# Shaping a minibinder against a YCII-related protein

A tryptophan on a helix, flanked by glutamates, was the most distinctive residue of this site on a YCII-related domain-containing protein from Microbacteriaceae. Beside it lay a patch of leucine, valine and tyrosine side chains, and nearby ran an acidic tail.

Target sequence: MTDTELWHLLIHTPGPLADPAVPFEQASWYPLHRKLHIRLAEAGYLIASGPLPGRPGAVQTLVRGADTEELSWVATELDRAVVDGFLEVEIVPWAIADSMFDFDDEDDDEDVQPGGGQ

Starting minibinder, 92 residues: ESLLARFALFFGGSPLLLWGMKEFRKLNEEAYETFEKKAEEIIRKAEEEAKKAGSKKEKKRIKKAARKEIFRAFKESYERWKRENPGKSLSQ

A model of the two together, with the target as the first chain:
Amino acid sequence: MTDTELWHLLIHTPGPLADPAVPFEQASWYPLHRKLHIRLAEAGYLIASGPLPGRPGAVQTLVRGADTEELSWVATELDRAVVDGFLEVEIVPWAIADSMFDFDDEDDDEDVQPGGGQ
Amino acid sequence: ESLLARFALFFGGSPLLLWGMKEFRKLNEEAYETFEKKAEEIIRKAEEEAKKAGSKKEKKRIKKAARKEIFRAFKESYERWKRENPGKSLSQ
């Protein structure tokens, strides 16, 4: 029996101020939204992101390792695209029982010890 | 020694919260200083407890609890600022 791991699915859809004629990647606010992805990647939390082909206008980001409250706060209050009304975000926790990924989570301390044989 | 540096050294890369702390400091240094004093005490206590910990697992638990306590203090200060400054944004 394996422990479950908590992942999060971030679902971004156009907000009330988005121009529906402009794809997300071409919008002037999109680079500000990309800061969220950059910070998630720097933290080692970003698994994948991309659109759902059968649901135009929805982009998903799959996240691991992040604390739910911290992620929720960052995704809603620190992502300027969301704050300014260009995107809406839903954060869906997903308890993963099985995965083929083996993420290398170092502890939150930076106490790096040279490895002895173990 | 700044709080940001101590946070990064002790917690080893909570970059989401660190990012939020940097942005909050820019917007209201006085409110940040109040939070900063609370966070410094939390880190100091966690450092002392971690030095006494008998295992890496217990050290990890101590640090995780301290990070949650710091986040709660940060969020409390941020939400107070937000109530006092409607319509303003952290991101710039």

Every structure and effect described here came from computation, with nothing measured. At the start, the binder's second helix laid L16 and W19 on the target's hydrophobic patch, while F71, F74 and Y78 from its fourth helix met the tryptophan, target W73. All mutations were in the binder, and each round was compared with the working design, the best so far.

## Round 1: W19S and S91A

W19S with S91A was predicted to leave binding about unchanged, and neither was kept. Binder W19 had covered target K35, L36, R39, V74 and L78; serine reached only R39, with a hydrogen bond. The pose shifted, however, and new hydrogen bonds from binder A91's backbone to target R80 and binder S14 to target E70 may have offset the lost packing.

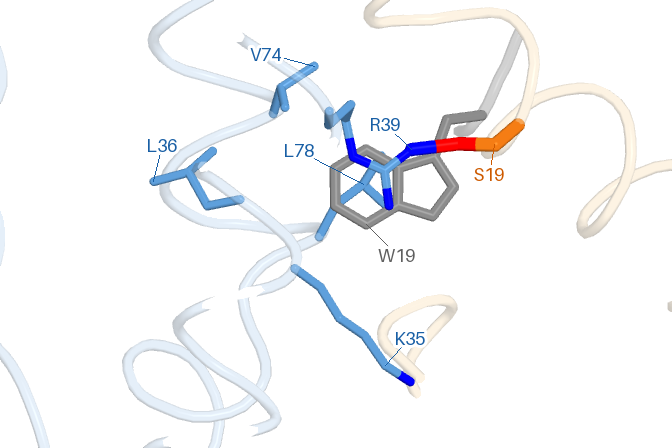
W19S beside target K35, L36, R39, V74 and L78, with the old side chain gray, the new one orange and target residues blue. Dashes in these pictures mark polar contacts in a single prediction; some don't hold up in repeat predictions, and the text doesn't count them.

## Round 2: Y78F and L90A

After Y78F and L90A, the predicted affinity was about the same, so the working design stood. Phenylalanine still lay against target W73 and E77 but lacked the hydroxyl that had bonded to E77. Alanine gave up leucine's contacts with target W73 and L78, and the pose moved. Neither loss seemed critical.

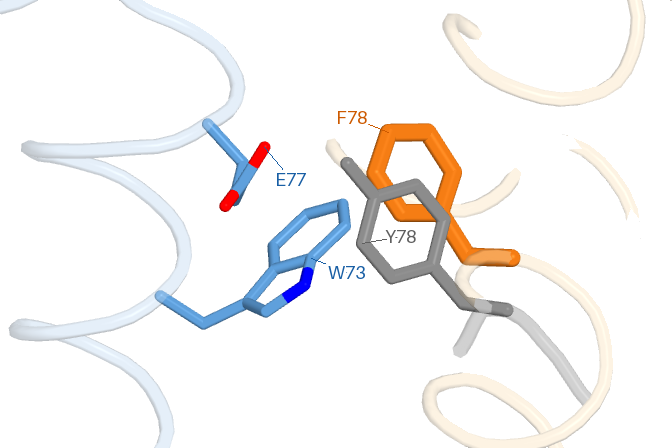
Y78F beside target W73 and E77.

## Round 3: F74L and S89A

My guess from the model was that F74L and S89A left binding essentially unchanged, and they were set aside. Leucine met target W73 as phenylalanine had, suggesting that an aromatic ring was unnecessary there. Binder position 89 only grazed target V83 either way.

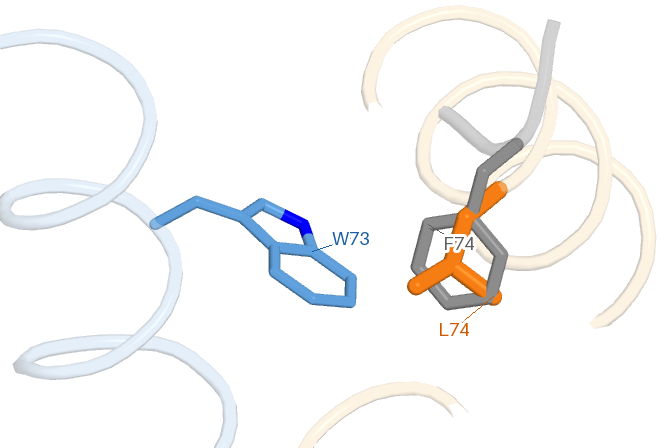
F74L beside target W73.

## Round 4: F74L and S89E

On this prediction, F74L with S89E made binding stronger, and both entered the working design. Only the glutamate distinguished this from the previous round, which pointed to position 89. The contacts offered no explanation: binder E89 held no steady contact with the target, and binder Y78 lost its hydrogen bond to target E77.

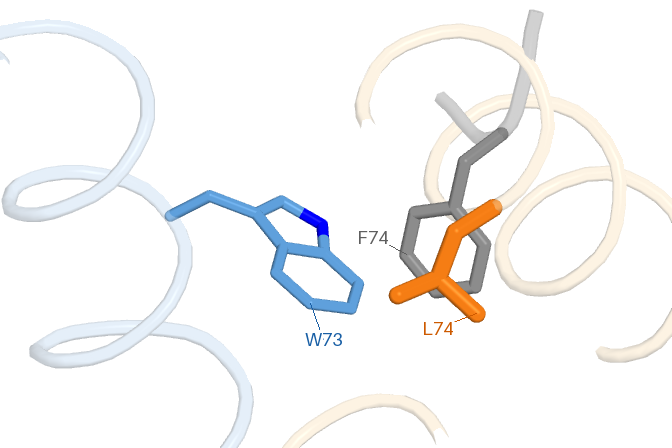
F74L against target W73.

## Round 5: L16E, K63H and L90M

L16E, K63H and L90M amounted to a large predicted downgrade and were dropped. The model could no longer place the binder reliably. Binder L16 had nestled against target L40, Y45 and V74, where burying a carboxylate would probably be costly. Binder K63 had no steady partner and L90 had bonded to target R80 through its backbone, though neither mutation could be cleared.

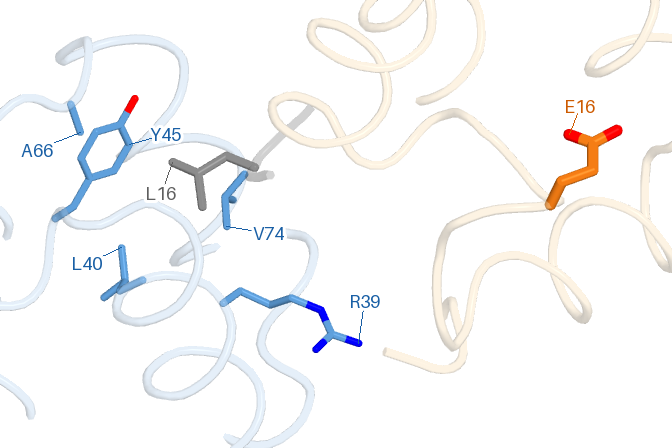
L16E, laid onto the earlier pose, near target R39, L40, Y45, A66 and V74.

## Round 6: A8N and W19E

A8N with W19E was predicted to weaken binding and was discarded. Binder position 8 stayed off the interface. Glutamate at 19 retained target R39 but abandoned L36, V74 and L78. Serine had shed that packing in round 1 without a net penalty, so the charge, the accompanying mutation or the absence of compensating bonds may have mattered.

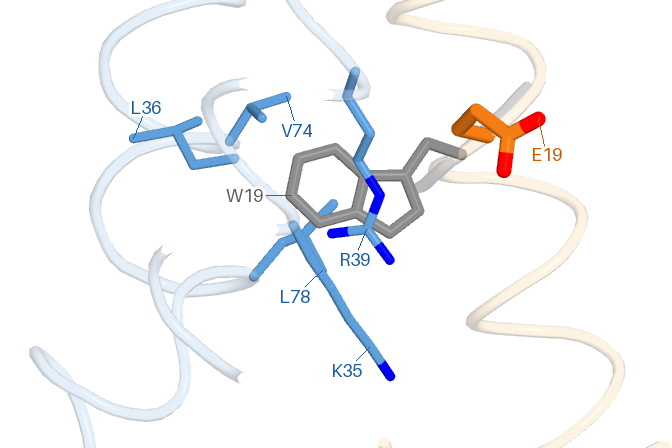
W19E beside target K35, L36, R39, V74 and L78.

## Round 7: L16M, E23Q and L74E

After L16M, E23Q and L74E, the predicted affinity was far lower, and none was retained. No dependable pose emerged. Binder E23 had only brushed target L78, and methionine preserved the hydrophobic character of position 16, if not its branching. L74E was a plausible culprit, since it put an acid where leucine had met target W73, among the target's glutamates.

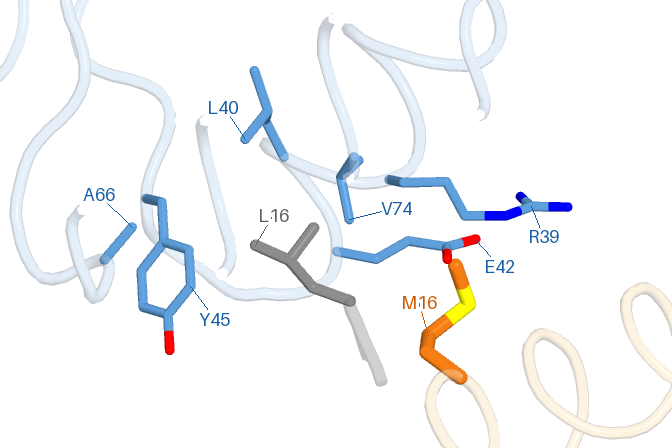
L16M, laid onto the earlier pose, near target R39, L40, E42, Y45, A66 and V74.

## Round 8: R67H and S91A

My reading of the model was that R67H with S91A strengthened binding, and both were carried forward. Binder R67 no longer had a steady partner in the working design, whereas the shorter histidine rested on target E70 and hydrogen-bonded to it. Position 91 skimmed target R80 before and after. Histidine offered the more visible explanation, but was never tested alone.

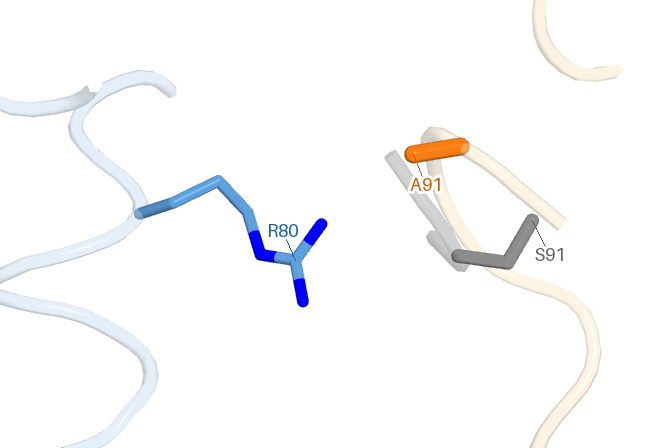
S91A beside target R80.

## Round 9: L16K and K68G

On this prediction, L16K with K68G made binding much weaker, leaving the working design in place. The binder's placement became uncertain. Lysine brought a charge to where leucine had touched target Y45, E70, L71 and V74, a mostly nonpolar setting. Glycine removed a marginal contact with target D67 and may also have loosened the binder's fourth helix.

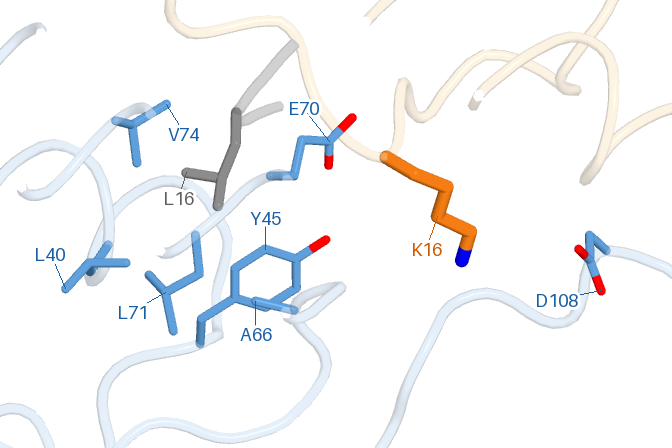
L16K, laid onto the earlier pose, near target L40, Y45, A66, E70, L71, V74 and D108.

## Round 10: P15S and G20P

P15S and G20P came out as a predicted upgrade and joined the working design. Serine relinquished proline's contact with target A43. At position 20, where glycine had scarcely reached target W73 and L78, the proline ring sat against both. Filling that gap with a compact nonpolar group plausibly helped, although binder L17, W19 and K68 also gained contacts.

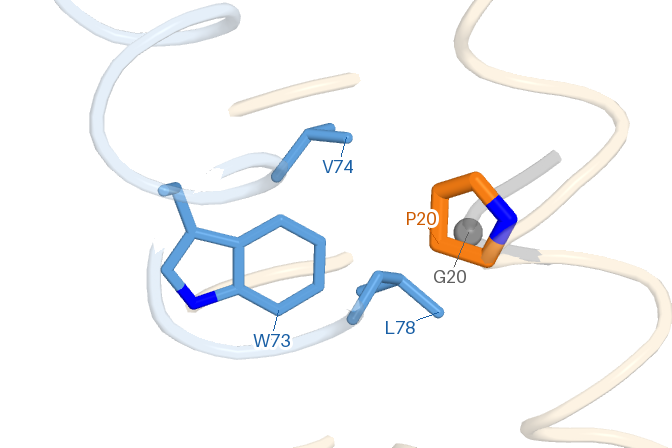
G20P beside target W73, V74 and L78.

## Round 11: L16K, Y78E and E79K

L16K, Y78E and E79K were predicted to weaken binding sharply and were rejected. The model settled on no trustworthy pose. Lysine again replaced the leucine lying on target R39, L40, Y45 and V74. Y78E also exchanged a ring on target W73 for an acid near target E77, inviting repulsion, while binder E79 had been peripheral.

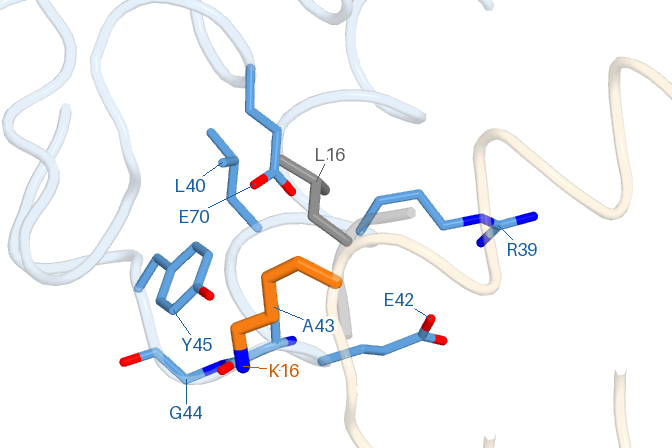
L16K, laid onto the earlier pose, near target R39, L40, E42, A43, G44, Y45 and E70.

## Round 12: L16Q and R72T

After L16Q and R72T, the predicted affinity was much lower, and the pair was dropped. Glutamine left target R39 and L40 and hydrogen-bonded to E70. In the shifted pose, binder W19 lost target K35, L36 and V74, suggesting that even a neutral polar group at 16 could unseat the helix. Threonine also removed binder R72's salt bridge to target E69.

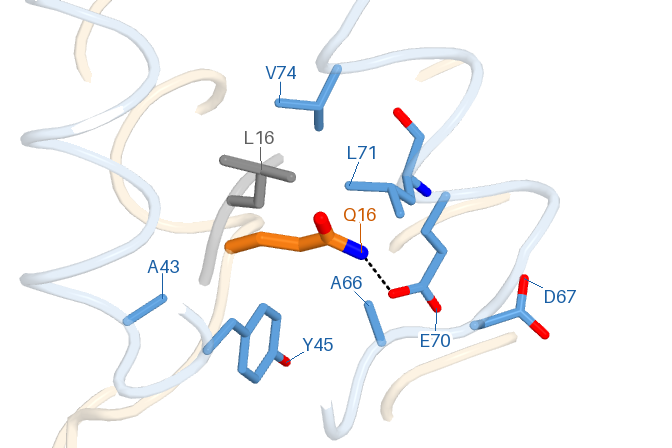
L16Q among target A43, Y45, A66, D67, E70, L71 and V74.

## Round 13: K56R, F71W and E89K

My guess from the model was that K56R, F71W and E89K greatly weakened binding, so none went forward. Binder R56 hardly reached target E106. Tryptophan kept phenylalanine's partners, target E69, E70 and W73, but its bulk may have nudged the binder, whose L16 lost target R39 and V74. Binder K89 gained a salt bridge to target D84 while approaching the like-charged R80. The blame could not be apportioned.

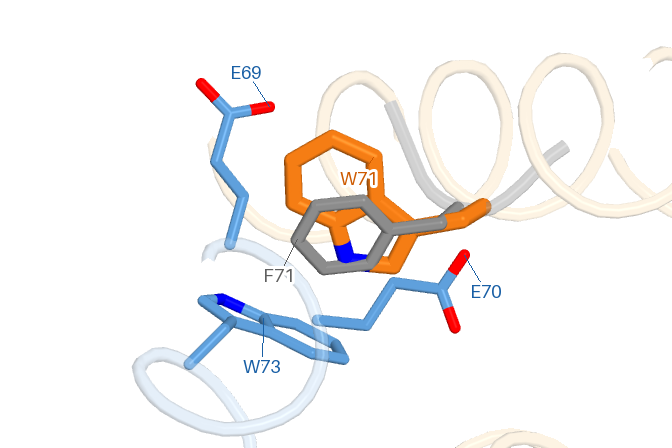
F71W beside target E69, E70 and W73.

## Round 14: F24L and E79D

On this prediction, F24L with E79D made binding weaker, and the working design stayed. Binder position 24 had no steady target contact in either form, and aspartate lost only a glancing touch on target W73. Small gains and losses elsewhere did not explain the decline.

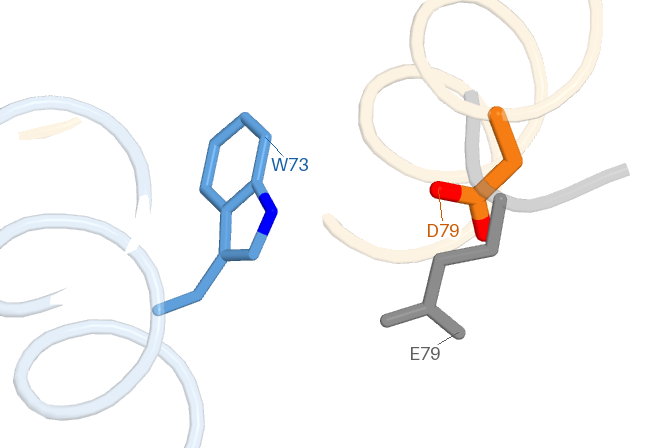
E79D near target W73.

## Round 15: L16I, K75D and E79H

L16I, K75D and E79H were predicted to be roughly neutral and were not adopted. Isoleucine preserved leucine's contacts with target R39, L40, Y45 and V74, consistent with a preference for a branched hydrophobe. Binder D75 and H79 added hydrogen bonds to target W73 and E77, respectively. These gains may have been cancelled as binder Y78 left W73 and binder K82 lost its salt bridge to E77.

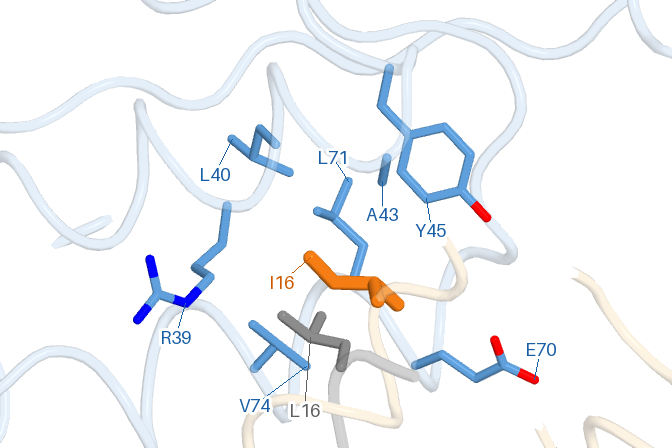
L16I among target R39, L40, A43, Y45, E70, L71 and V74.

## Round 16: G12E, S14R and E89S

G12E, S14R and E89S were predicted to strengthen binding and became part of the working design. Binder S14 had rested on target A43. Arginine reached the acidic tail, forming a salt bridge with target D105 and a hydrogen bond to the backbone of D104, while its own backbone bonded to target Y45. Serine at 89 also removed an acid from beside target E77. Both effects probably helped, although binder E12, unlike the glycine before it, pressed against the like-charged target E106.

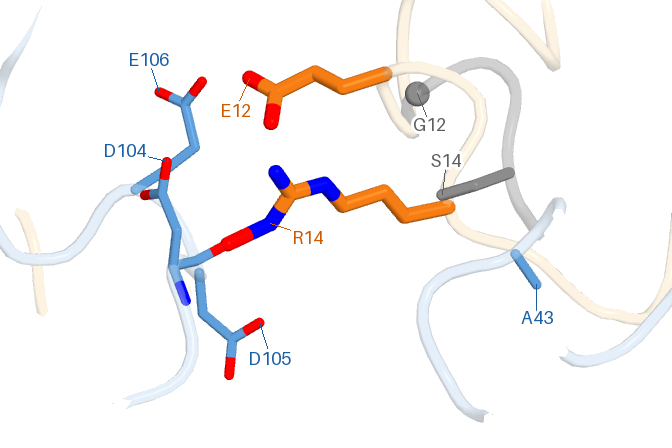
S14R and G12E, with the old binder laid onto the new pose, near target A43, D104, D105 and E106.

## Round 17: R14D and A91P

After R14D and A91P, the predicted affinity was far lower, and both were discarded. Aspartate kept the backbone bond to target Y45 but lost D104 and D105, as expected of a short acid facing an acidic tail. Proline, which has no backbone NH, lost binder A91's hydrogen bonds to target E77 and R80 and its contact with V83. Either mutation could have accounted for the drop.

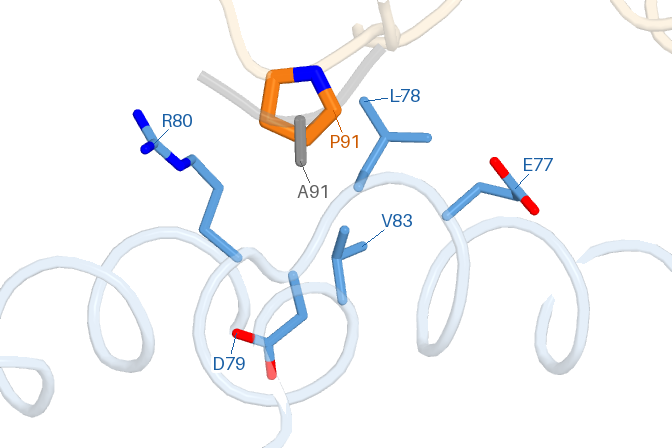
A91P beside target E77, L78, D79, R80 and V83.

## The final design and what the target wanted

The best design came from round 16, with a confidently modelled interface and much stronger predicted binding than the start. It carried G12E, S14R, P15S, G20P, R67H, F74L, E89S and S91A.

Final sequence: ESLLARFALFFEGRSLLLWPMKEFRKLNEEAYETFEKKAEEIIRKAEEEAKKAGSKKEKKRIKKAAHKEIFRALKESYERWKRENPGKSLAQ

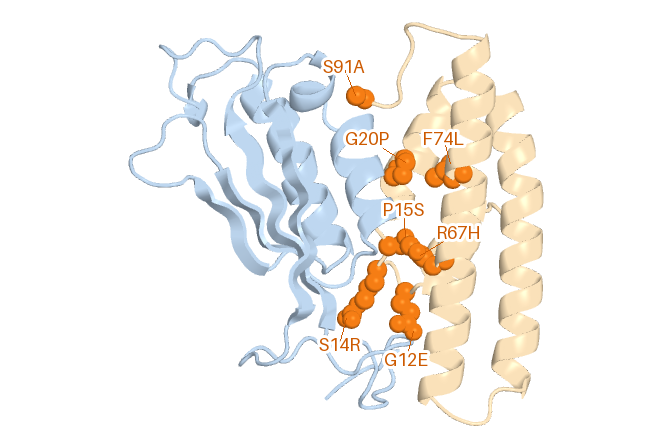
The final complex, with the target pale blue, the binder pale orange and side chains that differ from the start as orange spheres.

The predictions favored a branched hydrophobe, leucine or isoleucine, at binder position 16, facing target L40 and Y45. Binder W19 covered the adjoining patch, though serine was tolerated in one shifted pose. Target W73 suited a surround of nonpolar surfaces from binder P20, F71, L74 and Y78, with L90 alongside.

At the edges, the favored designs paired binder R14 with the target's acidic tail, H67 with target E70 and K82 with target E77, and left A91's backbone free to hydrogen-bond. The predictions argued most consistently against charged or polar residues at binder position 16. Acids at 14, 19, 74 or 78, tryptophan at 71 and proline at 91 also looked worth avoiding, though each was seen only alongside other mutations.